Reshaping a minibinder for a bacterial acetyltransferase

The starting design is a 70-residue helical minibinder that lays its second and third helices against a bacterial acetyltransferase. Every structure and effect described here comes from computation, not measurement.

Target sequence: MIKEVITVEYVRGDAKLSDAFARAGEILHQFNSAKYRDEDKKKLLLTELLGTVGENAHVEHNFHCDLGKNIHLGSNFYAGFNCTILDIAPVHIGDNCLIGPDVGIYTAGHNINPFDRHKTGHAKSICIGNNVWIGGHSTILAGITIGDGSIIAAGSVVTKDVPSNVVFAGNPAKEIKKI

Starting binder sequence: MSEYDMTEEEILEKYREEGFNPEANTEKTEVVLSLHEDAFEMRRRMIESGVGRAEPMFEWMIKVIKEIIK

Backbone model:
């Protein structure tokens, strides 16, 4: 089933949005300041922060996100250091996914028209399937779908949808191998 | 010898034993090297963080790299 991209328009400076940012920021501060191996506290904070999270998820500090509640993670998720998920629009990540360090998953971007960039923003949902490996220092741009079993090589910038069971690499990322 | 201290040449020699030809595709070679290093770093981090599934996940990552080199 092809999942349709969800577009979220928002007004910069909206009080409800600002409150949501503050909520996520407060929880993130606690998460990132928790004692390194205090896994019970980190798990509790992730459950509070995120929309949904499956069993055995592990996220290294520091983690960053806009809202938290628009992030939906499957089971056995792992993200390395300094993962950033900008979730103004929904981000869904399936089961058994591995995220290397310094990966950015960005639903939010500015309008192409520079005169509109300060008034509103547009975010487009991101959907990542099951068993996906995103190599460190990669960027996943707004509106992207990554199919099950695919690999994003380290240092890639993903600007278009990735089919299932392929390897994408580069900036812009392109298919280099079918698995 | 520590697998974490391998040079790029030592890493590539490991994959040559699996049939990989690094000279045939420079882009694929860079991908193989970076994913190999990423897999070892993530394994080390998972172990240090107490993630009990570090070894099965590492084995999966290596299997993926071996599929890429085919």
């Amino acid at each position: 089933m092809i999942k349709e991209v969800i577009t979220v328009e928002y007004v910069r400076g909206d009080a409800k949005l600002s409150d949501a940012f503050a909520r996520a920021g407060e929880i993130l501060h606690q998460f990132n300041s928790a004692k390194y191996r205090d896994e019970d506290k980190k798990k509790l904070l992730l459950t509070e922060l995120l929309g949904t999270v499956g069993e055995n998820a592990h996220v290294e500090h520091n983690f960053h996100c806009d809202l938290g509640k628009n992030i939906h993670l499957g089971s056995n998720f792992y993200a390395g250091f300094n993962c950033t998920i900008l979730d103004i629009a929904p981000v869904h990540i399936g089961d058994n996914c591995l995220i290397g360090p310094d990966v950015g998953i960005y639903t939010a971007g500015h309008n192409i028209n520079p005169f509109d960039r300060h008034k509103t923003g547009h975010a487009k949902s991101i959907c990542i399937g099951n068993n996906v490996w995103i190599g460190g220092h990669s960027t996943i741009l707004a509106g992207i779908t990554i199919g099950d079993g695919s690999i994003i090589a380290a240092g890639s910038v993903v600007t278009k949808d990735v089919p299932s069971n392929v390897v994408f690499a580069g900036n812009p990322a392109k298919e280099i191998k079918k698995i | 010898m520590s697998e974490y201290d391998m040079t790029e040449e030592e890493i590539l020699e490991k994959y040559r034993e699996e049939g990989f030809n690094p000279e045939a595709n420079t882009e694929k070679t860079e991908v193989v090297l970076s994913l190999h290093e990423d897999a070892f770093e993530m394994r080390r981090r998972m172990i240090e963080s107490g993630v009990g599934r570090a070894e099965p996940m590492f084995e999966w990552m290596i299997k993926v790299i071996k599929e890429i080199i085919k």

The binder's Leu35, Ala39, Met42, Trp60, Met61, Val64 and Ile65 gather around the target's Trp133, to which binder Asp38 makes a hydrogen bond. At one end of helix 2, Glu27 forms a salt bridge with target Lys174; at the other, Ser49 hydrogen-bonds to target Glu60. Each variant is built from and compared with the current lead, initially this design.

1. What does V31A/I65W do? Predicted binding is much weaker. Binder Val31 rests on target Ala153 and Ile176, and Ile65 on target Trp133, but the variant cannot be placed reliably. Shrinking one nonpolar side chain may leave a gap, while enlarging the other may cause crowding.

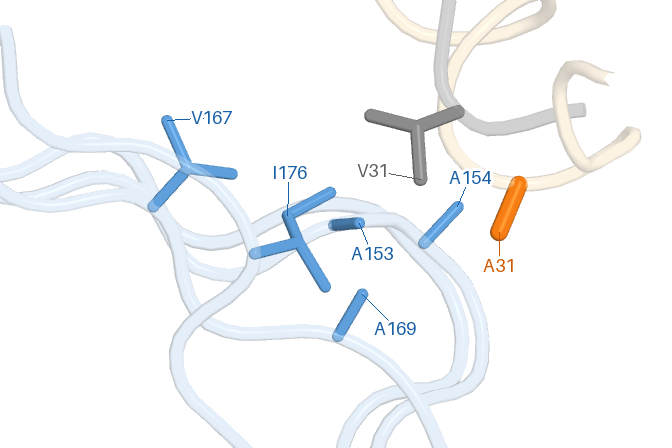
V31A near target Ala153 and Ile176, with the old side chain gray, the new one orange and target residues blue. Here and below, any dashes link polar atoms that lie close in one sampled model; a bond that most other predictions lack is treated as absent in the text.

2. How does V31A/M46V fare? It greatly weakens predicted binding. In helix 2, Val46 still meets target Tyr78, but Ala31 only grazes target Ala169 and Ile176. Other contacts go too, including the hydrogen bond to target Glu60. Lost packing at position 31 is a plausible cause, though V31A is never tested alone.

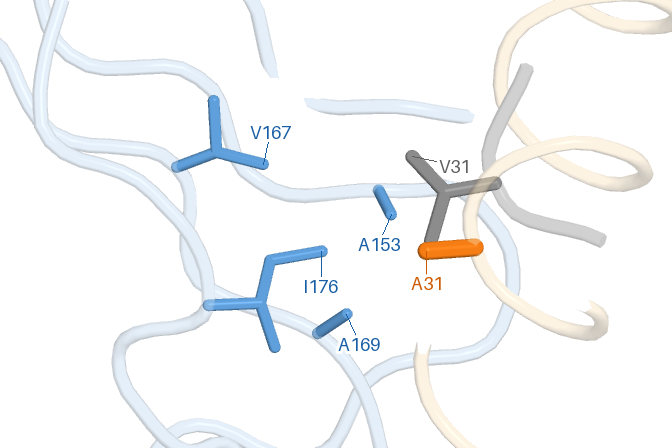
V31A beside target Ala153, Ala169 and Ile176.

3. What about E17K/M57Y? Predicted binding is essentially unchanged, and the current lead stays. Position 17 in helix 1 has no lasting target contact either way. In helix 3, Tyr57 keeps methionine's contact with target Leu98 and hydrogen-bonds to the backbone of target Asn76. Binder Arg53 loses its bonds to target Asn76 and Phe77, perhaps cancelling the gain.

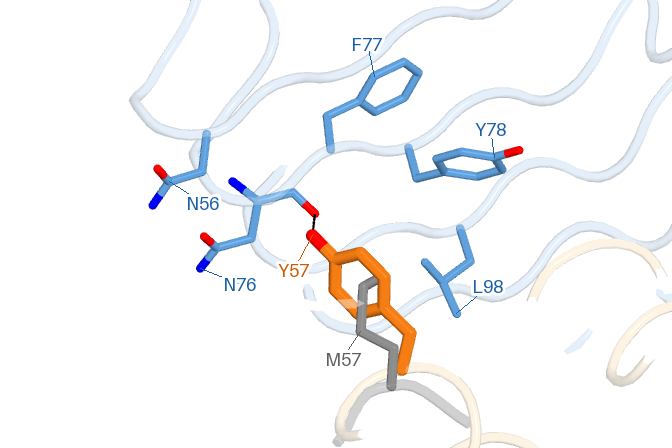
M57Y with target Asn76, Phe77 and Leu98.

4. What follows from E27K/A39I? Predicted binding becomes far weaker, with no dependable arrangement of the complex. Binder Lys27 would face a like charge in target Lys174, where glutamate makes a salt bridge, and Ile39 may not fit where alanine meets target Trp133.

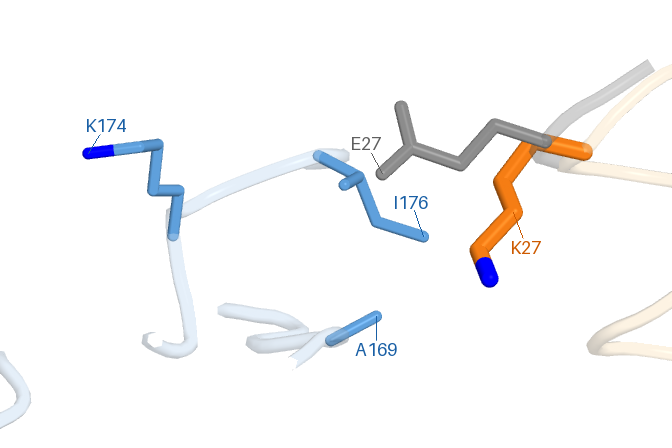
E27K near target Lys174 and Ile176.

5. How does K28D/M42W compare? Its predicted binding is much weaker, and its position on the target is uncertain. Aspartate should relieve repulsion between binder Lys28 and target Lys177. Tryptophan, however, may be too bulky for the place Met42 occupies against target Tyr78 and Trp133.

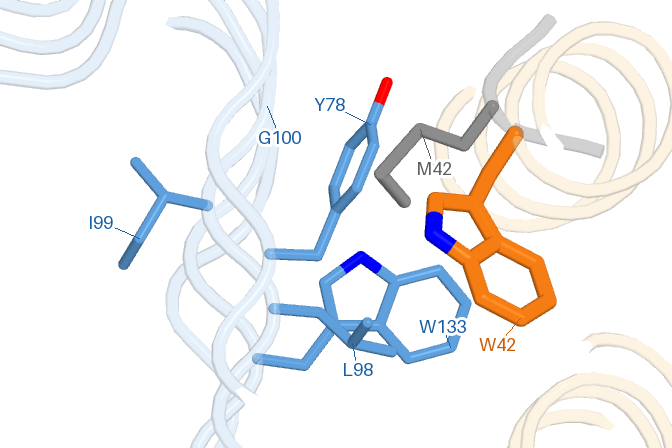
M42W among target Tyr78, Leu98 and Trp133.

6. What happens with K14A/D38V? Predicted binding is far weaker, and no reliable complex emerges. Lys14 in helix 1 has no persistent target contact, so suspicion falls on binder Asp38. It sits against target Gly135 and accepts a hydrogen bond from target Trp133, which valine's side chain cannot do.

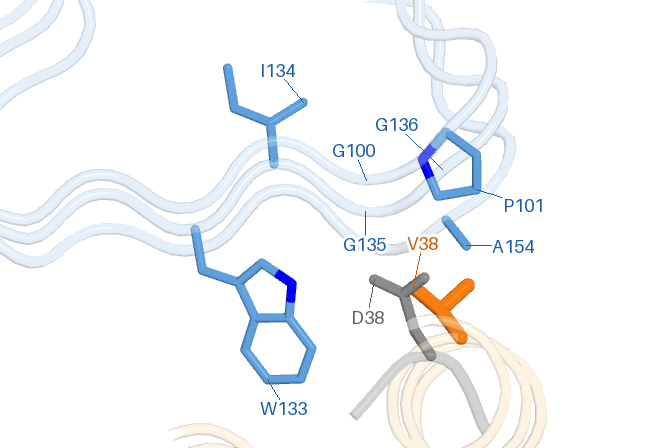
D38V beside target Trp133 and Gly135.

7. And D38Y/M46L? Here too predicted binding is much weaker, leaving the new contacts unknown. Leucine is a modest change for binder Met46, which lies on target Tyr78. Putting a large ring in place of Asp38, close to the target backbone, seems the likelier problem.

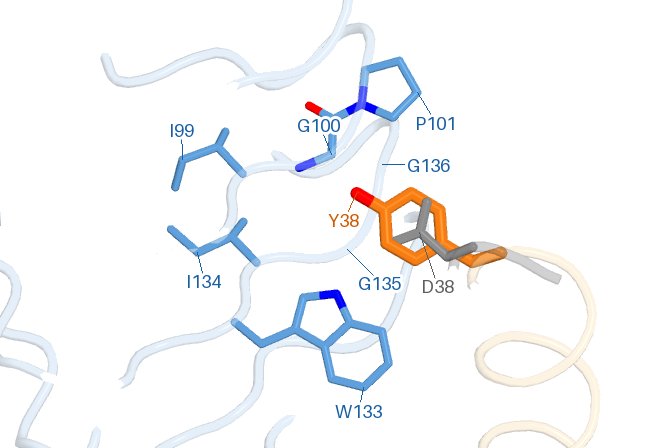
D38Y with target Trp133, Gly135 and Gly136.

8. What comes of S49W/R53L? The result is far weaker predicted binding. Binder Trp49 keeps serine's hydrogen bond to target Glu60 and adds others to target Tyr36 and His58. In the following loop, Leu53 touches target Asn76 but loses arginine's bonds to the target backbone. The links to target Lys174 and Arg37 also vanish, suggesting that local gains disturb the wider fit.

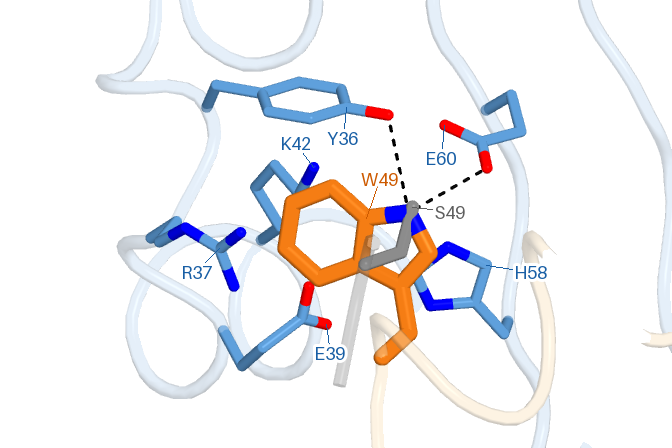
S49W among target Tyr36, His58 and Glu60.

9. Where does S49N/R53F land? Predicted binding stays about level, so the variant is not kept. Binder Asn49 trades the bond to target Glu60 for contact with target His58. Phe53 lies against target Asn56, Asn76 and Tyr78, and this aromatic packing may offset the lost hydrogen bonds.

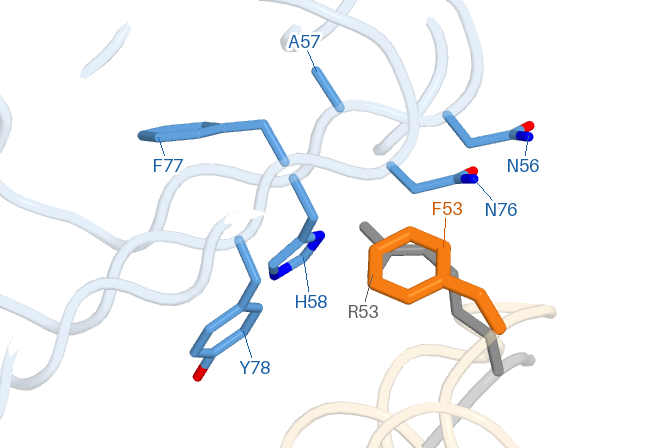
R53F beside target Asn56, Asn76 and Tyr78.

10. What is the effect of E48A/R53L? Predicted binding is weaker. The binder's Glu48 bonds through its backbone to target Arg37, whereas Ala48 only brushes target Tyr36 and Arg37. Leu53 again touches target Asn76 without arginine's hydrogen bonds, so either substitution could contribute.

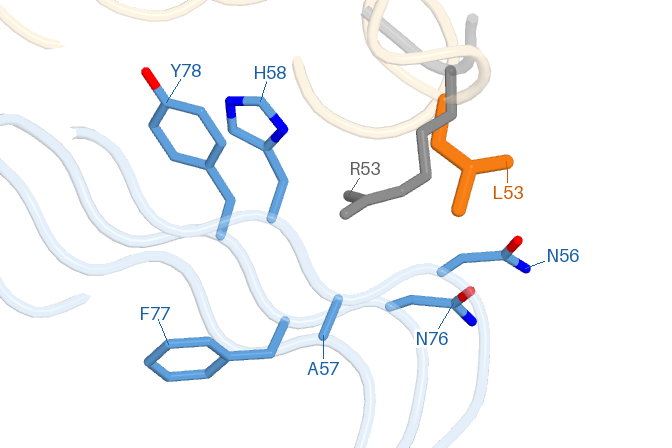
R53L near target Asn56, Asn76 and Phe77.

11. How does A39V/E67G turn out? Predicted binding is much weaker, with no trustworthy placement. As with isoleucine earlier, a branched side chain at binder position 39 may crowd target Trp133. Glu67 hardly reaches target Lys177, but glycine there could loosen helix 3.

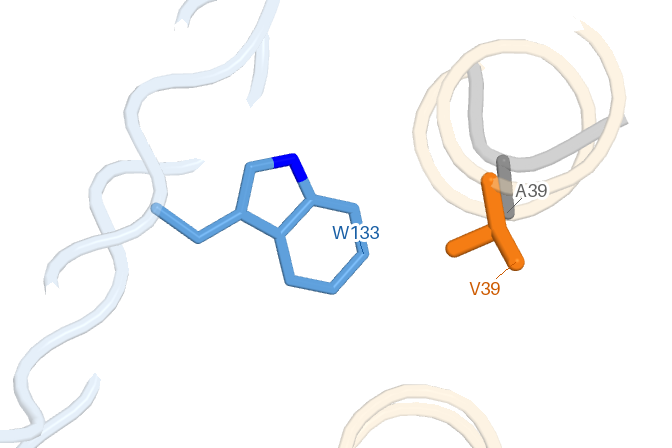
A39V next to target Trp133.

12. What does R45Q/I68V bring? Predicted binding is stronger, and this becomes the current lead. In helix 2, Gln45 keeps arginine's contact with target Phe81 and adds a hydrogen bond to target Tyr78. Binder Met42 shifts from target Trp133 toward Leu98 and Gly100. Val68 has less contact with target Val167 than isoleucine does, making glutamine the likelier, though unproven, contributor.

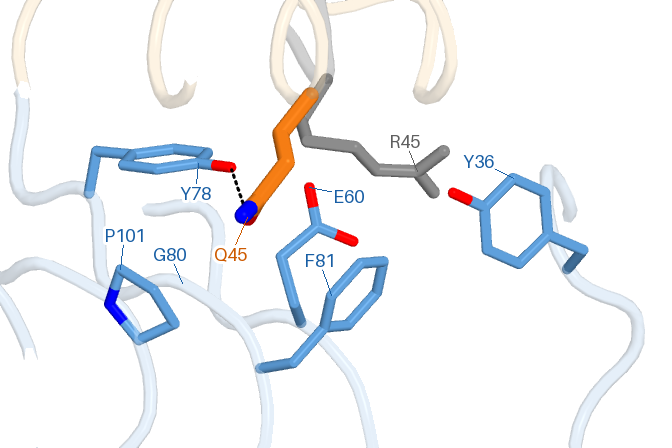
R45Q with target Tyr78 and Phe81.

13. What happens with M42D/S49R? The pair makes predicted binding far weaker and leaves the binder's placement unresolved. Asp42 would bury a charge where methionine lies on target Tyr78, Leu98 and Gly100. Arg49 could pair with target Glu60, but may be too long to replace a serine now bonded to target Tyr36 and Glu60.

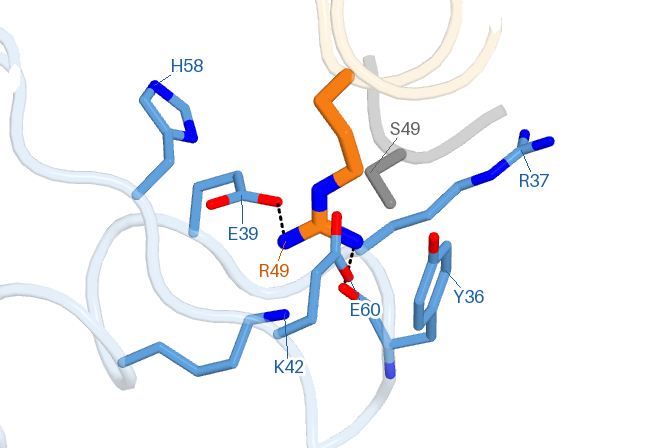
S49R near target Tyr36 and Glu60.

14. How about L35V/M42V? Much weaker predicted binding follows, without a credible docked structure. Both binder positions stay nonpolar, but valine may not reach target Trp133 from position 35 or target Leu98 from 42. It also suits a helix less well than leucine or methionine.

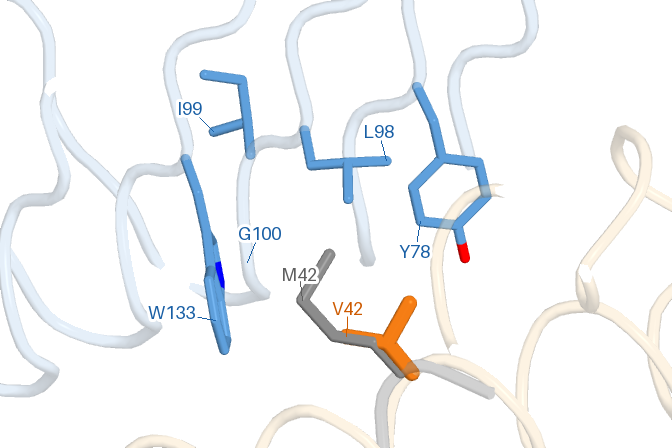
M42V laid onto the earlier design's pose, with target Tyr78, Leu98 and Gly100.

15. What does E48R/R53Q change? It strengthens predicted binding, and both substitutions carry forward. Binder Arg48 retains the backbone bond to target Arg37 and lays its long side chain against target Tyr36 and Phe81. Binder Gln45 gains a bond to that phenylalanine's backbone. Gln53 gives up arginine's contacts with target Asn56 and Asn76, so those appear dispensable here.

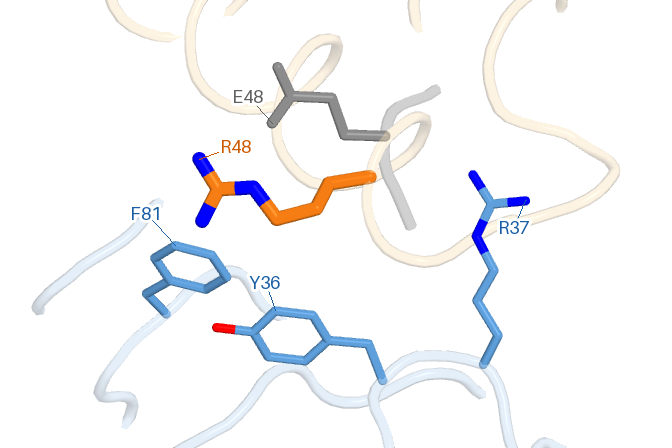
E48R beside target Tyr36, Arg37 and Phe81.

16. How does V64S/V68I perform? Predicted binding is stronger, making this the current lead. In helix 3, Ser64 still touches target Trp133 but loses valine's contact with target Ile151. The restored Ile68 regains target Val167, and binder Leu35 picks up target Ala153. That added packing may explain the gain; the contacts show no clear benefit from serine itself.

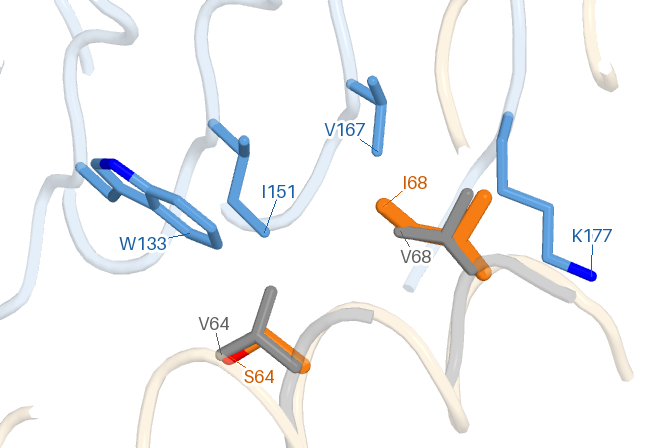
V64S/V68I with target Trp133, Ile151 and Val167.

17. What results from E37L/R48A? Predicted binding weakens, and neither substitution is kept. Binder position 37 makes no regular target contact before or after. Ala48 still touches target Tyr36 and bonds through its backbone to target Arg37, but loses arginine's hydrogen bond to that tyrosine and its contact with target Phe81, the probable cost.

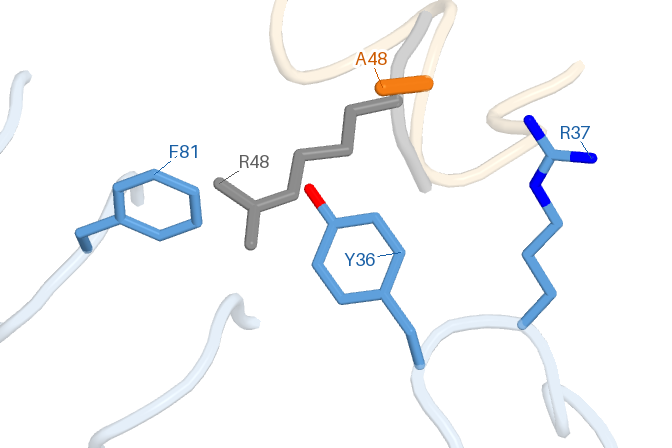
R48A near target Tyr36, Arg37 and Phe81.

The best design is variant 16, which differs from the start by R45Q/E48R/R53Q/V64S. Its predicted binding is much stronger than the starting design's, and its interface is modelled with confidence.

Final binder sequence: MSEYDMTEEEILEKYREEGFNPEANTEKTEVVLSLHEDAFEMRRQMIRSGVGQAEPMFEWMIKSIKEIIK

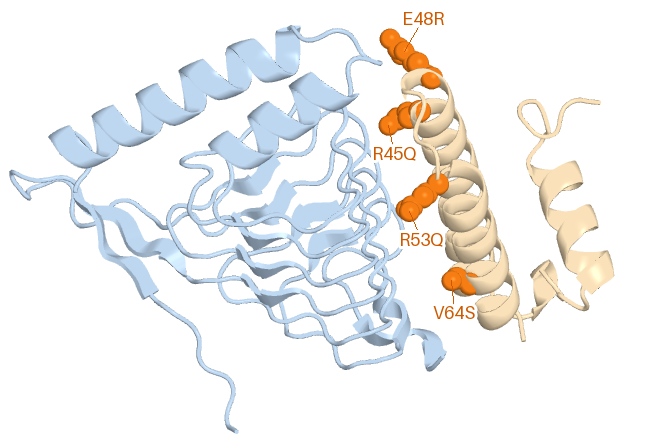
The final complex, with the target pale blue, the binder pale orange and side chains that differ from the start as orange spheres.

The predictions favor a closely fitted, mostly nonpolar surface around target Trp133 and its neighbours. On the binder, that means Val31, Leu35, a small Ala39 and a flexible Met42, supported by Met57, Trp60, Met61, Ile65 and Ile68, with Asp38 supplying a hydrogen bond. Toward the edges they favor Glu27 opposite target Lys174, a small polar Ser49 at target Glu60, and Gln45 and Arg48 combining packing with hydrogen bonds around target Tyr36 and Phe81. Binder position 53 needs no lasting contact, and 64 accepts serine.

Because substitutions come in pairs, these individual preferences remain inferences. With that caution, the predictions argue against shortening binder residues 31, 35 or 48, adding much bulk at 38, 49 or 65, enlarging 39, reversing the charge at 27, or replacing Met42 with something charged, short or bulky.